User: The target is the probable septum site-determining protein MinC from Shewanella oneidensis.

Target sequence: MSKPSLELKGATFTLSVLHINSSDLNAVMAELDSKLAQAPQFFLGAPLVVNLSAIQDSNFNLRGLKELLLSRQLVIVGITGATTVLSNQAKTLGLAIVKAGKQTASPPPAPRQTKVLKQNIRSGQQVYAKNGDLIIFGAVGNGAEVIADGSIHIYGALRGKAMAGAAGDTTAVIIAHSLEAELVSIAGQYWLAENLQQHSSDKSGCIRLNGESLIVESLPL

Starting binder: SDEELRRELEAVEELFRQYPNPLEYAVYYFSQARRILQKAEEAGNEELVRQIRSFMARVHNHFFSEYLEYKNQ

Modelled complex:
């Protein structure tokens, strides 16, 4: 089969952020030109995000800034930190509105230990994630058991047994793409297949404790 | 307050947007969403409850799609 003519994929790119601290474009560009003279090759054609958090003037000349930067071969691809008015101006100029997440480029805090298995768990097999969470890329078959001291996420059909919060963690959950389990348990509270069938009509679901009782929540569209 | 809960949800959603791929973070996203969901349920904010459940579904479906791609390699 021939290769498709396009693909849509997500990716992460590191971009320079230009912070604008003054509405006076002459002053801004004079300072920028000085910086460009010091390092001319680092900025040629470079995509920039412009941070406008210091600019409260609704009459700020964003179009002028864009044109002045482009004349120095600096391309604004987006803005961040802007007022609503400036954000609307940016949209009319074809600039992306980049949400300011956390300022650091660091990933989120490391999760507690997570055991990841990319396989089906078959009858007679048992998997235990001690002191951590368990993620299964695959199905958990009839007669198979998956156990974790934390939560269990199954990207596939859960037909066997899943026991989350095995050491008493009542905040643990069980998530499966298809909840067809023989048994689900969280911190010692359990449902057998009959109980589960009475509460689940959806393919995907989340089992959790609400007080002393299990509940199942559908994962909606 | 309802506004604080919305901000908490937006923060988790933004983090997922920035870091959608590390599979080990799936548990973290659900854990944070569940915490906010419990507070929204206690506050009786049905709209926020629906938004949080929608987010949880998006996270699940994202990683399920990743599994389907893996399975088909």
């Amino acid at each position: 089969m021939s290769k498709p003519s396009l693909e849509l994929k997500g990716a992460t790119f590191t971009l320079s952020v230009l912070h604008i601290n003054s509405s006076d474009l002459n002053a801004v560009m004079a300072e920028l030109d000085s910086k460009l003279a010091q390092a001319p090759q680092f900025f040629l054609g470079a995509p920039l995000v412009v941070n406008l958090s210091a600019i409260q003037d609704s009459n700020f000349n964003l179009r002028g800034l864009k044109e002045l930067l482009l004349s120095r071969q600096l391309v604004i691809v987006g803005i961040t930190g802007a007022t609503t008015v400036l954000s609307n101006q940016a949209k009319t100029l074809g600039l992306a509105i980049v949400k300011a997440g956390k300022q650091t480029a660091s990933p989120p805090p490391a999760p507690r230990q997570t055991k990841v298995l990319k396989q089906n768990i078959r009858s007679g097999q048992q998997v235990y994630a001690k002191n951590g969470d368990l993620i299964i890329f695959g199905a958990v078959g009839n007669g198979a058991e998956v156990i974790a001291d934390g939560s269990i996420h199954i990207y596939g059909a859960l037909r066997g047994k899943a026991m989350a919060g095995a050491a008493g963690d009542t905040t643990a959950v069980i998530i499966a793409h298809s909840l067809e389990a023989e048994l689900v348990s969280i911190a010692g509270q359990y449902w057998l297949a009959e109980n589960l069938q009475q509460h689940s009509s959806d393919k995907s679901g989340c089992i959790r404790l609400n007080g002393e009782s299990l509940i199942v929540e559908s994962l909606p569209l | 307050s309802d506004e604080e809960l919305r901000r908490e949800l937006e923060a988790v959603e933004e983090l997922f947007r920035q870091y959608p791929n590390p599979l080990e973070y799936a548990v973290y996203y659900f854990s944070q969403a569940r915490r906010i969901l419990q507070k929204a349920e206690e506050a009786g904010n049905e709209e926020l409850v629906r938004q949080i459940r929608s987010f949880m579904a998006r996270v699940h479906n994202h990683f399920f799609s990743e599994y389907l791609e893996y399975k088909n390699q």

Every structure and outcome here reflects a computational prediction rather than an experiment.

The first round makes N61R and F64Y in the binder's helix 3. N61 only grazes target H177, while F64 rests against target Y155 and H177. What happens?

Advisor: The pair ranks better and becomes the baseline. R61 reaches target L221, and Y64 keeps the old ring's partners. Arginine's longer reach may help, though neither substitution is tested alone.

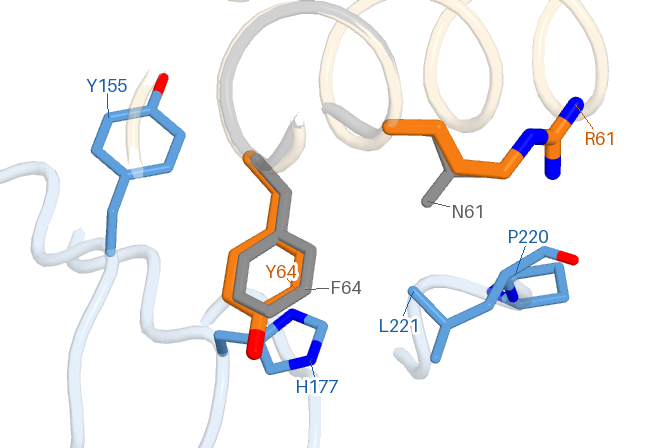
F64Y and N61R, with old side chains in gray, new ones in orange, and target Y155, H177, P220 and L221 in blue. Dashes in these pictures mark polar contacts in a single prediction; the text follows the consensus of the predictions, so the two can differ.

User: What about Y25M in helix 2? In the starting design, this tyrosine lies against target P108 and P111.

Advisor: Predicted binding is essentially unchanged, so Y25 stays. The binder settles differently, with M25 meeting target L44, so new contacts may offset the old.

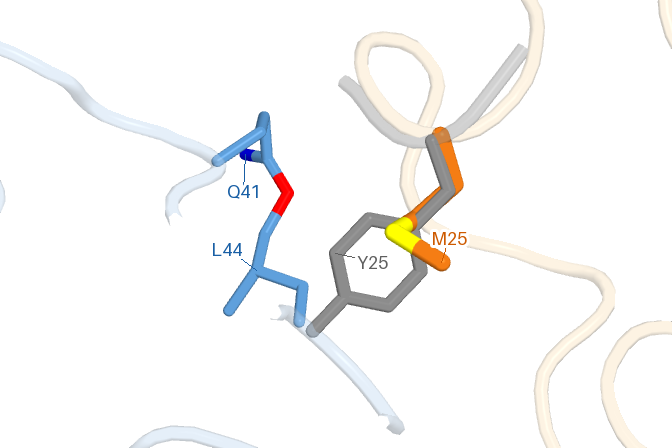
Y25M with target Q41 and L44.

User: V27Y replaces a helix 2 valine that contacts target D133, I135 and H153. How does it fare?

Advisor: It ranks far worse and is dropped. Y27 hydrogen-bonds to target S151 and touches V173 and I175, but the binder moves and its E24, F30 and R34 lose contacts. The ring is probably too bulky for valine's site.

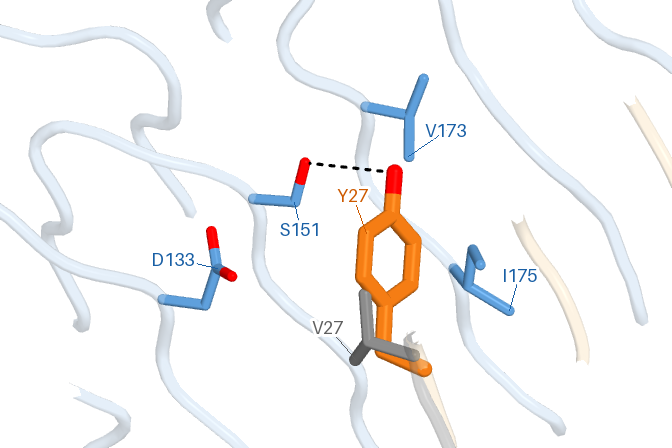
V27Y with target D133, S151, V173 and I175.

User: Next come P20Y in a loop, and Y64H and E69N in helix 3. Only Y64 has steady partners, target Y155 and H177.

Advisor: Computed binding goes down sharply, so the baseline stands. H64 keeps both partners and hydrogen-bonds to target H177, while Y20 and N69 find no lasting contact. Binder R34 and Y70 lose contacts, but nothing clearly identifies the substitution responsible.

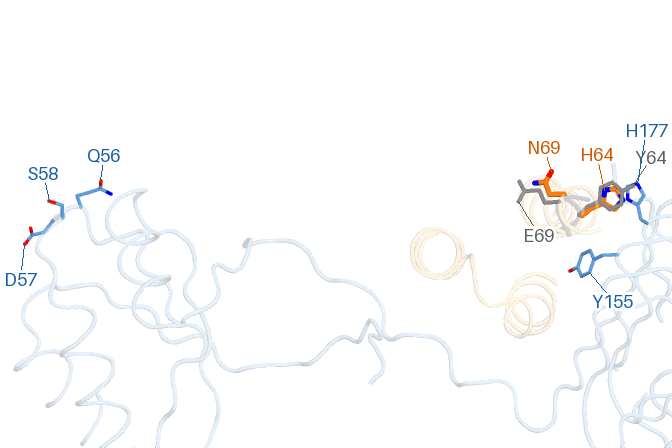
Y64H and E69N with target Q56, D57, S58, Y155 and H177.

User: And R34T in helix 2, with A57V and E69L in helix 3? R34 hydrogen-bonds to the target's T171 backbone and touches its V173 and R208. A57 meets target P220, and E69 has no regular partner.

Advisor: Predicted binding is greatly improved, and all three are carried forward. T34 still touches target R208 without placing a positive charge beside it, V57 covers target L219 and P220, and L69 remains unengaged. Less repulsion and fuller hydrophobic packing are both plausible reasons, which this round cannot separate.

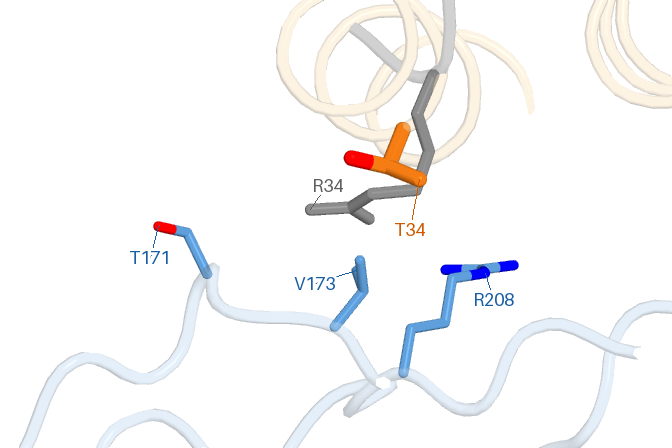
R34T with target T171, V173 and R208.

User: How about Y29M in helix 2, with R53K and R61I in helix 3? Y29 touches target P108, and R53 forms a salt bridge with target E217. R61 hydrogen-bonds to the target's P220 backbone and lies along its L221.

Advisor: The set is computed to be highly unfavorable and is discarded. K53 keeps the salt bridge, but M29 disengages, and I61 meets target F42 and F43 as the binder repositions. Losing the ring against proline and arginine's hydrogen bond may both matter.

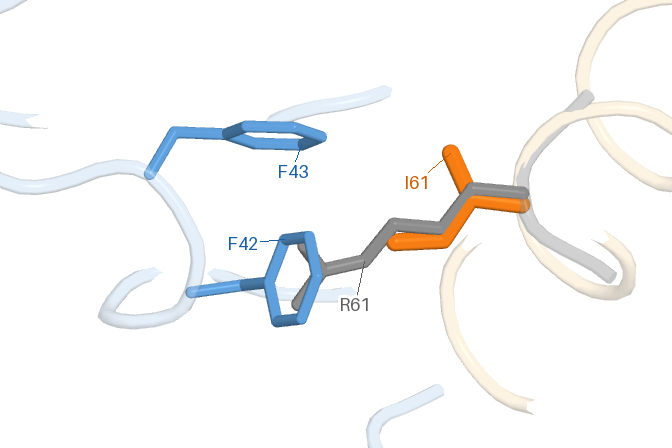
R61I with target F42 and F43.

User: Now E24Y and Y64D. E24, in helix 2, contacts target P111, T114 and V116. Y64 sits against target Y155, H177 and L221, hydrogen-bonding to the histidine.

Advisor: This ranks far worse and is not kept. The binder cannot be placed reliably, so its new contacts are unknown. Aspartate would plausibly be a poor replacement for a ring nestled among rings, but E24Y could also contribute.

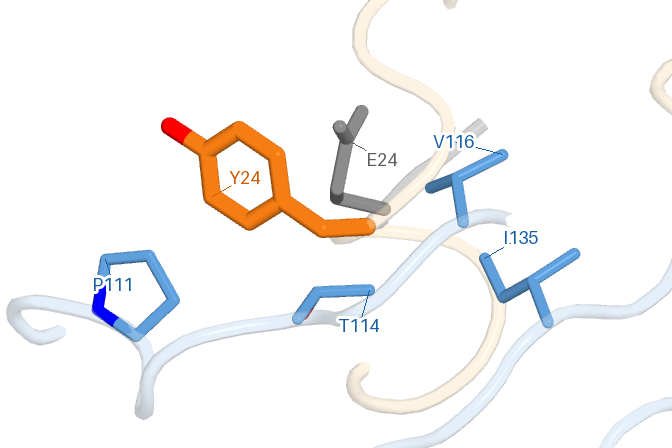
E24Y with target P111, T114, V116 and I135.

User: What do V27Y, Y64L and Y67G do together? V27 touches target D133 and I135, Y64 has those same three partners, and Y67 in helix 3 rests on target F137 and Y155.

Advisor: Predicted binding is greatly reduced, and the baseline holds. No dependable binding arrangement emerges. V27Y was already costly alone, and removing two aromatic side chains may add to that, particularly as glycine tends to destabilize helices.

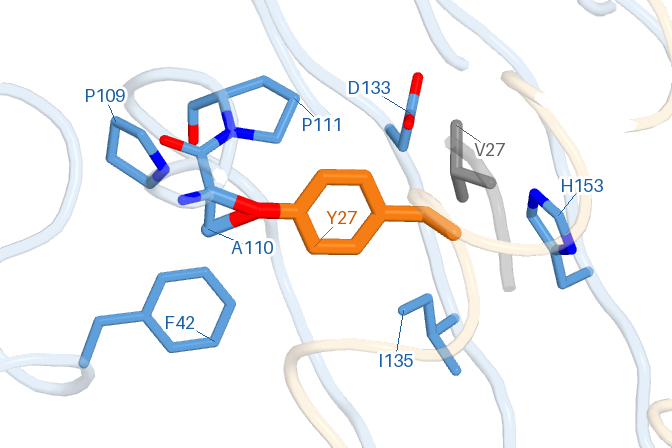
V27Y with target residues including P111, D133, I135 and H153.

User: Y70W changes a tyrosine near the end of helix 3 that touches target K118 and F137 and hydrogen-bonds to that lysine's backbone. The result?

Advisor: Computed binding goes up slightly, and W70 joins the baseline. It keeps both partners without the hydrogen bond, suggesting that the broader ring just outweighs the loss.

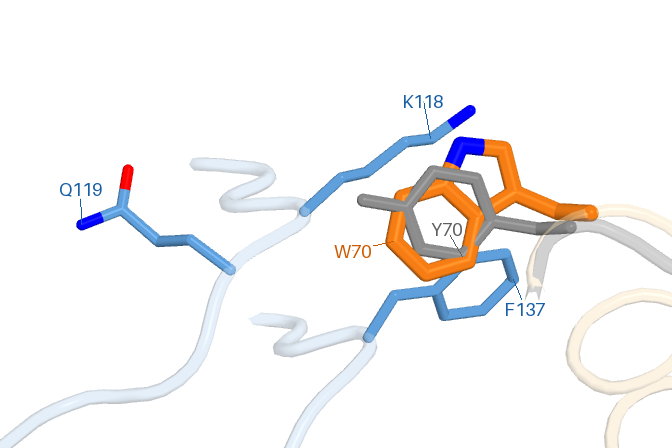
Y70W with target K118, Q119 and F137.

User: Consider M56I, R61N and Y64F, all in helix 3. M56 contacts target C206, E217 and L219. R61 and Y64 both touch target L221 and hydrogen-bond to its P220 backbone and H177, respectively.

Advisor: The combination ranks far worse and is set aside. I56 merely brushes target L219, and N61 hardly reaches target P220 and L221. F64 still meets target Y155 and H177, but both hydrogen bonds vanish. The hold on the target's C-terminal stretch appears to loosen.

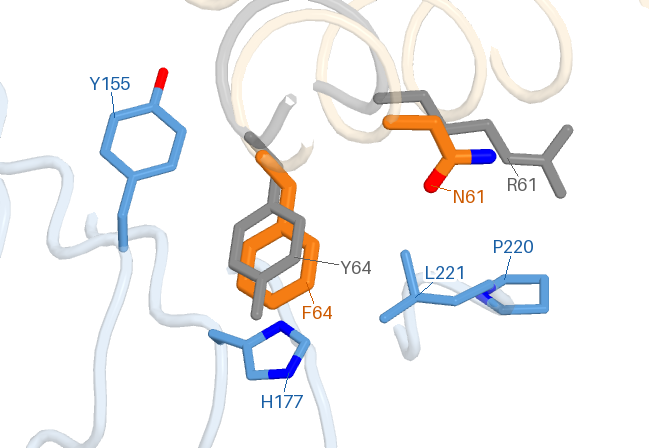
Y64F and R61N with target Y155, H177, P220 and L221.

User: What if R61N comes with E66L instead? R61 engages target P220 and L221, while E66, also in helix 3, just skims target F137.

Advisor: Predicted binding is reduced, so neither is adopted. N61 touches target L221 without the backbone hydrogen bond, and L66 finds target Q41 and F43. Asparagine may be too short, although leucine could also draw the binder toward another patch.

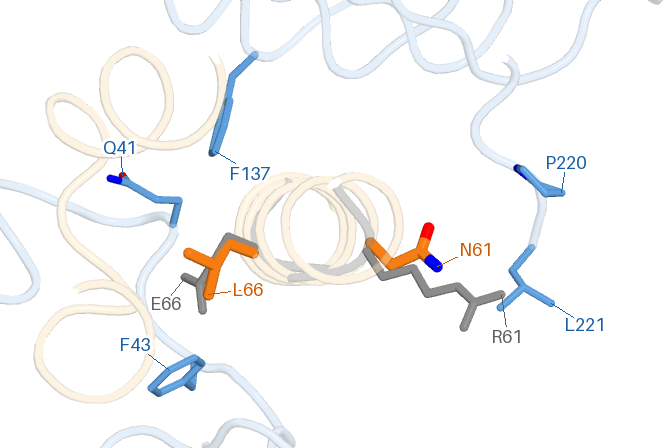
R61N and E66L with target Q41, F43, F137, P220 and L221.

User: And V27Y with Y67Q? The valine sits on target D133 and I135, and the tyrosine on target F137 and Y155.

Advisor: Computed binding goes down steeply, leaving the baseline in place. Y27 contacts target P111, D133 and H153 but not I135, and Q67 keeps only target F137. Crowding at 27 and lost aromatic contact at 67 are both likely costs.

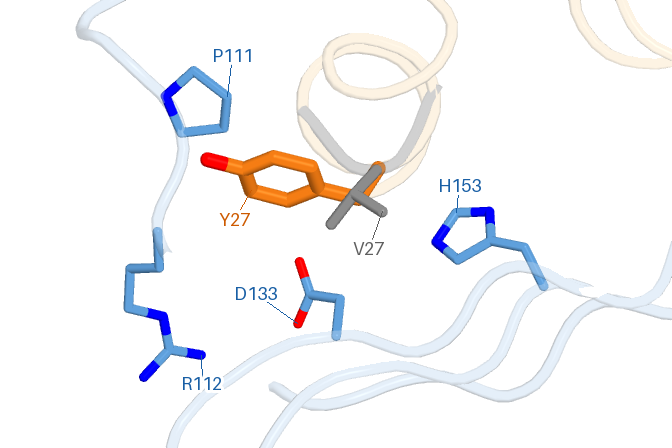
V27Y with target P111, R112, D133 and H153.

User: Y28E and E41H both lie in helix 2. Y28 leans on target P108 and P109, and E41 forms a salt bridge with target R208 near the like-charged target E217. What follows?

Advisor: The pair is computed to be strongly unfavorable and is dropped. E28 scarcely reaches target P108, while H41 trades the salt bridge for a hydrogen bond to target E217. That bond apparently cannot make up for the lost charge pairing and proline contacts.

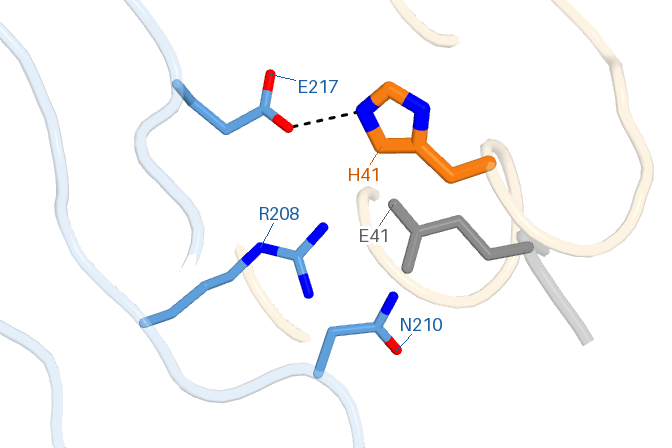
E41H with target R208, N210 and E217.

User: How do V27A, M56A and R61Q fare? V27 meets target D133 and I135, M56 meets target C206, E217 and L219, and R61 meets target P220 and L221.

Advisor: They rank far worse, and none is kept. A27 and Q61 retain their partners, including the hydrogen bond to the target's P220 backbone, whereas A56 loses steady contact. That points toward the missing methionine, though it is never changed alone.

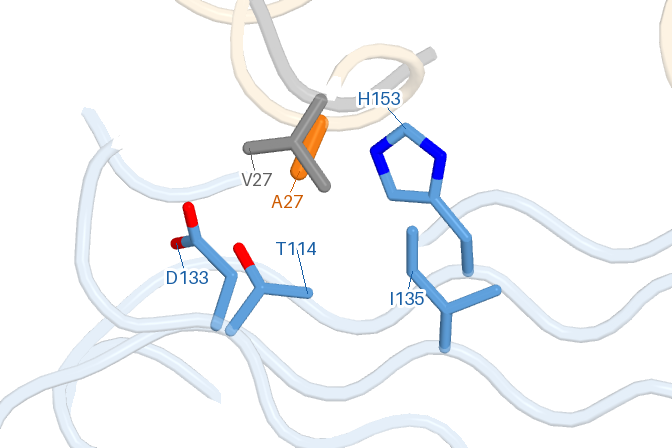
V27A with target T114, D133, I135 and H153.

User: Next are T34Q, H60Q and W70Y. T34 touches target V173 and R208, and W70 touches target K118 and F137. H60, in helix 3, lies against target Y155 and L219 and hydrogen-bonds to target S204.

Advisor: Predicted binding is much reduced, so the baseline stays. Q34 makes only glancing contacts, Q60 hydrogen-bonds to target Y155 and touches its I175 and L219, and Y70 regains its backbone bond. Since tyrosine and tryptophan differed little at 70, the glutamines probably account for most of the drop.

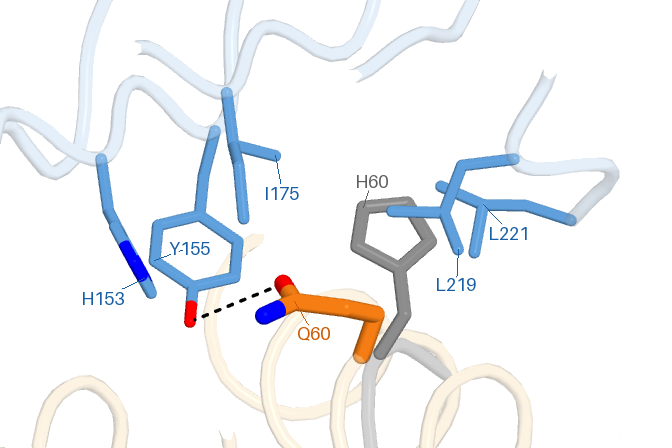
H60Q with target H153, Y155, I175, L219 and L221.

User: What about H60D alone, replacing that same histidine beside target Y155, S204 and L219?

Advisor: It ranks far worse and is rejected. D60 hydrogen-bonds to target H153 and H177 and touches target L221, but gives up histidine's partners. Binder Q18 and Y19 also lose their bonds to the target's A105 backbone. This site seems to suit a ring better than a short, charged group that is costly to bury.

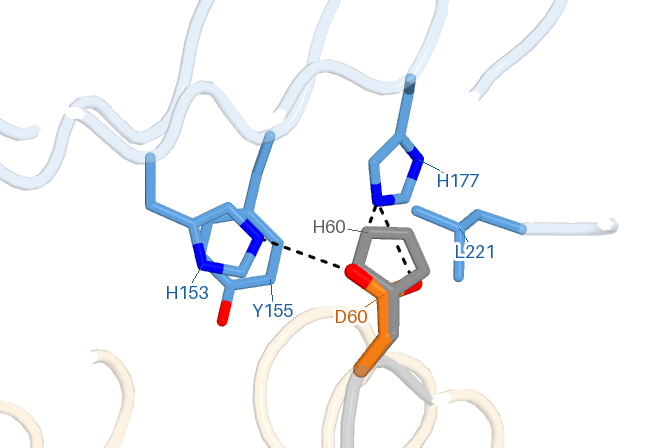
H60D with target H153, Y155, H177 and L221.

User: Which design is best overall?

Advisor: The baseline carrying R34T, A57V, N61R, F64Y, E69L and Y70W ranks far better than the start, and its interface is confidently predicted.

Its sequence is: SDEELRRELEAVEELFRQYPNPLEYAVYYFSQATRILQKAEEAGNEELVRQIRSFMVRVHRHFYSEYLLWKNQ

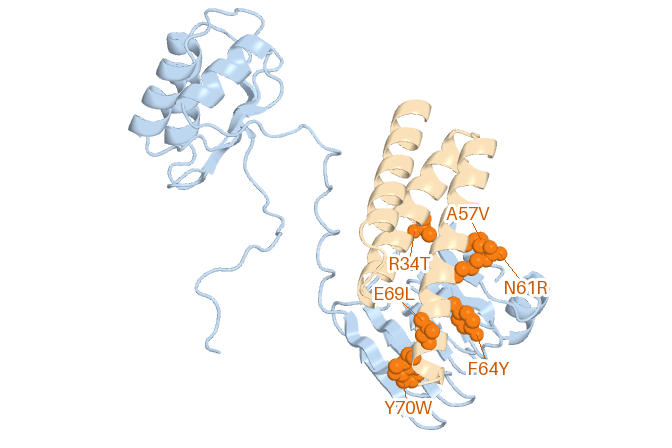
The final complex, with the target in pale blue, the binder in pale orange, and side chains that differ from the start as orange spheres.

User: So what does this target want from a binder?

Advisor: The predictions favor an aromatic face on helix 3, with H60, Y64, Y67 and W70 spread across target Y155, H177, F137 and K118. Along the target's C-terminal stretch, they favor hydrophobic M56 and V57, plus a long hydrogen-bond donor such as R61.

On helix 2, they favor compact V27 against target I135, and rings at 28 and 29 against the target's proline-rich loop. Near target R208, small neutral T34 and acidic E41 appear to suit.

The clearest things to avoid are tyrosine at 27 and aspartate at 60, each predicted to be very costly alone. Combined substitutions argue, less directly, against a positive charge at 34, shorter side chains at 56 and 61, and stripping away the interface's aromatic rings.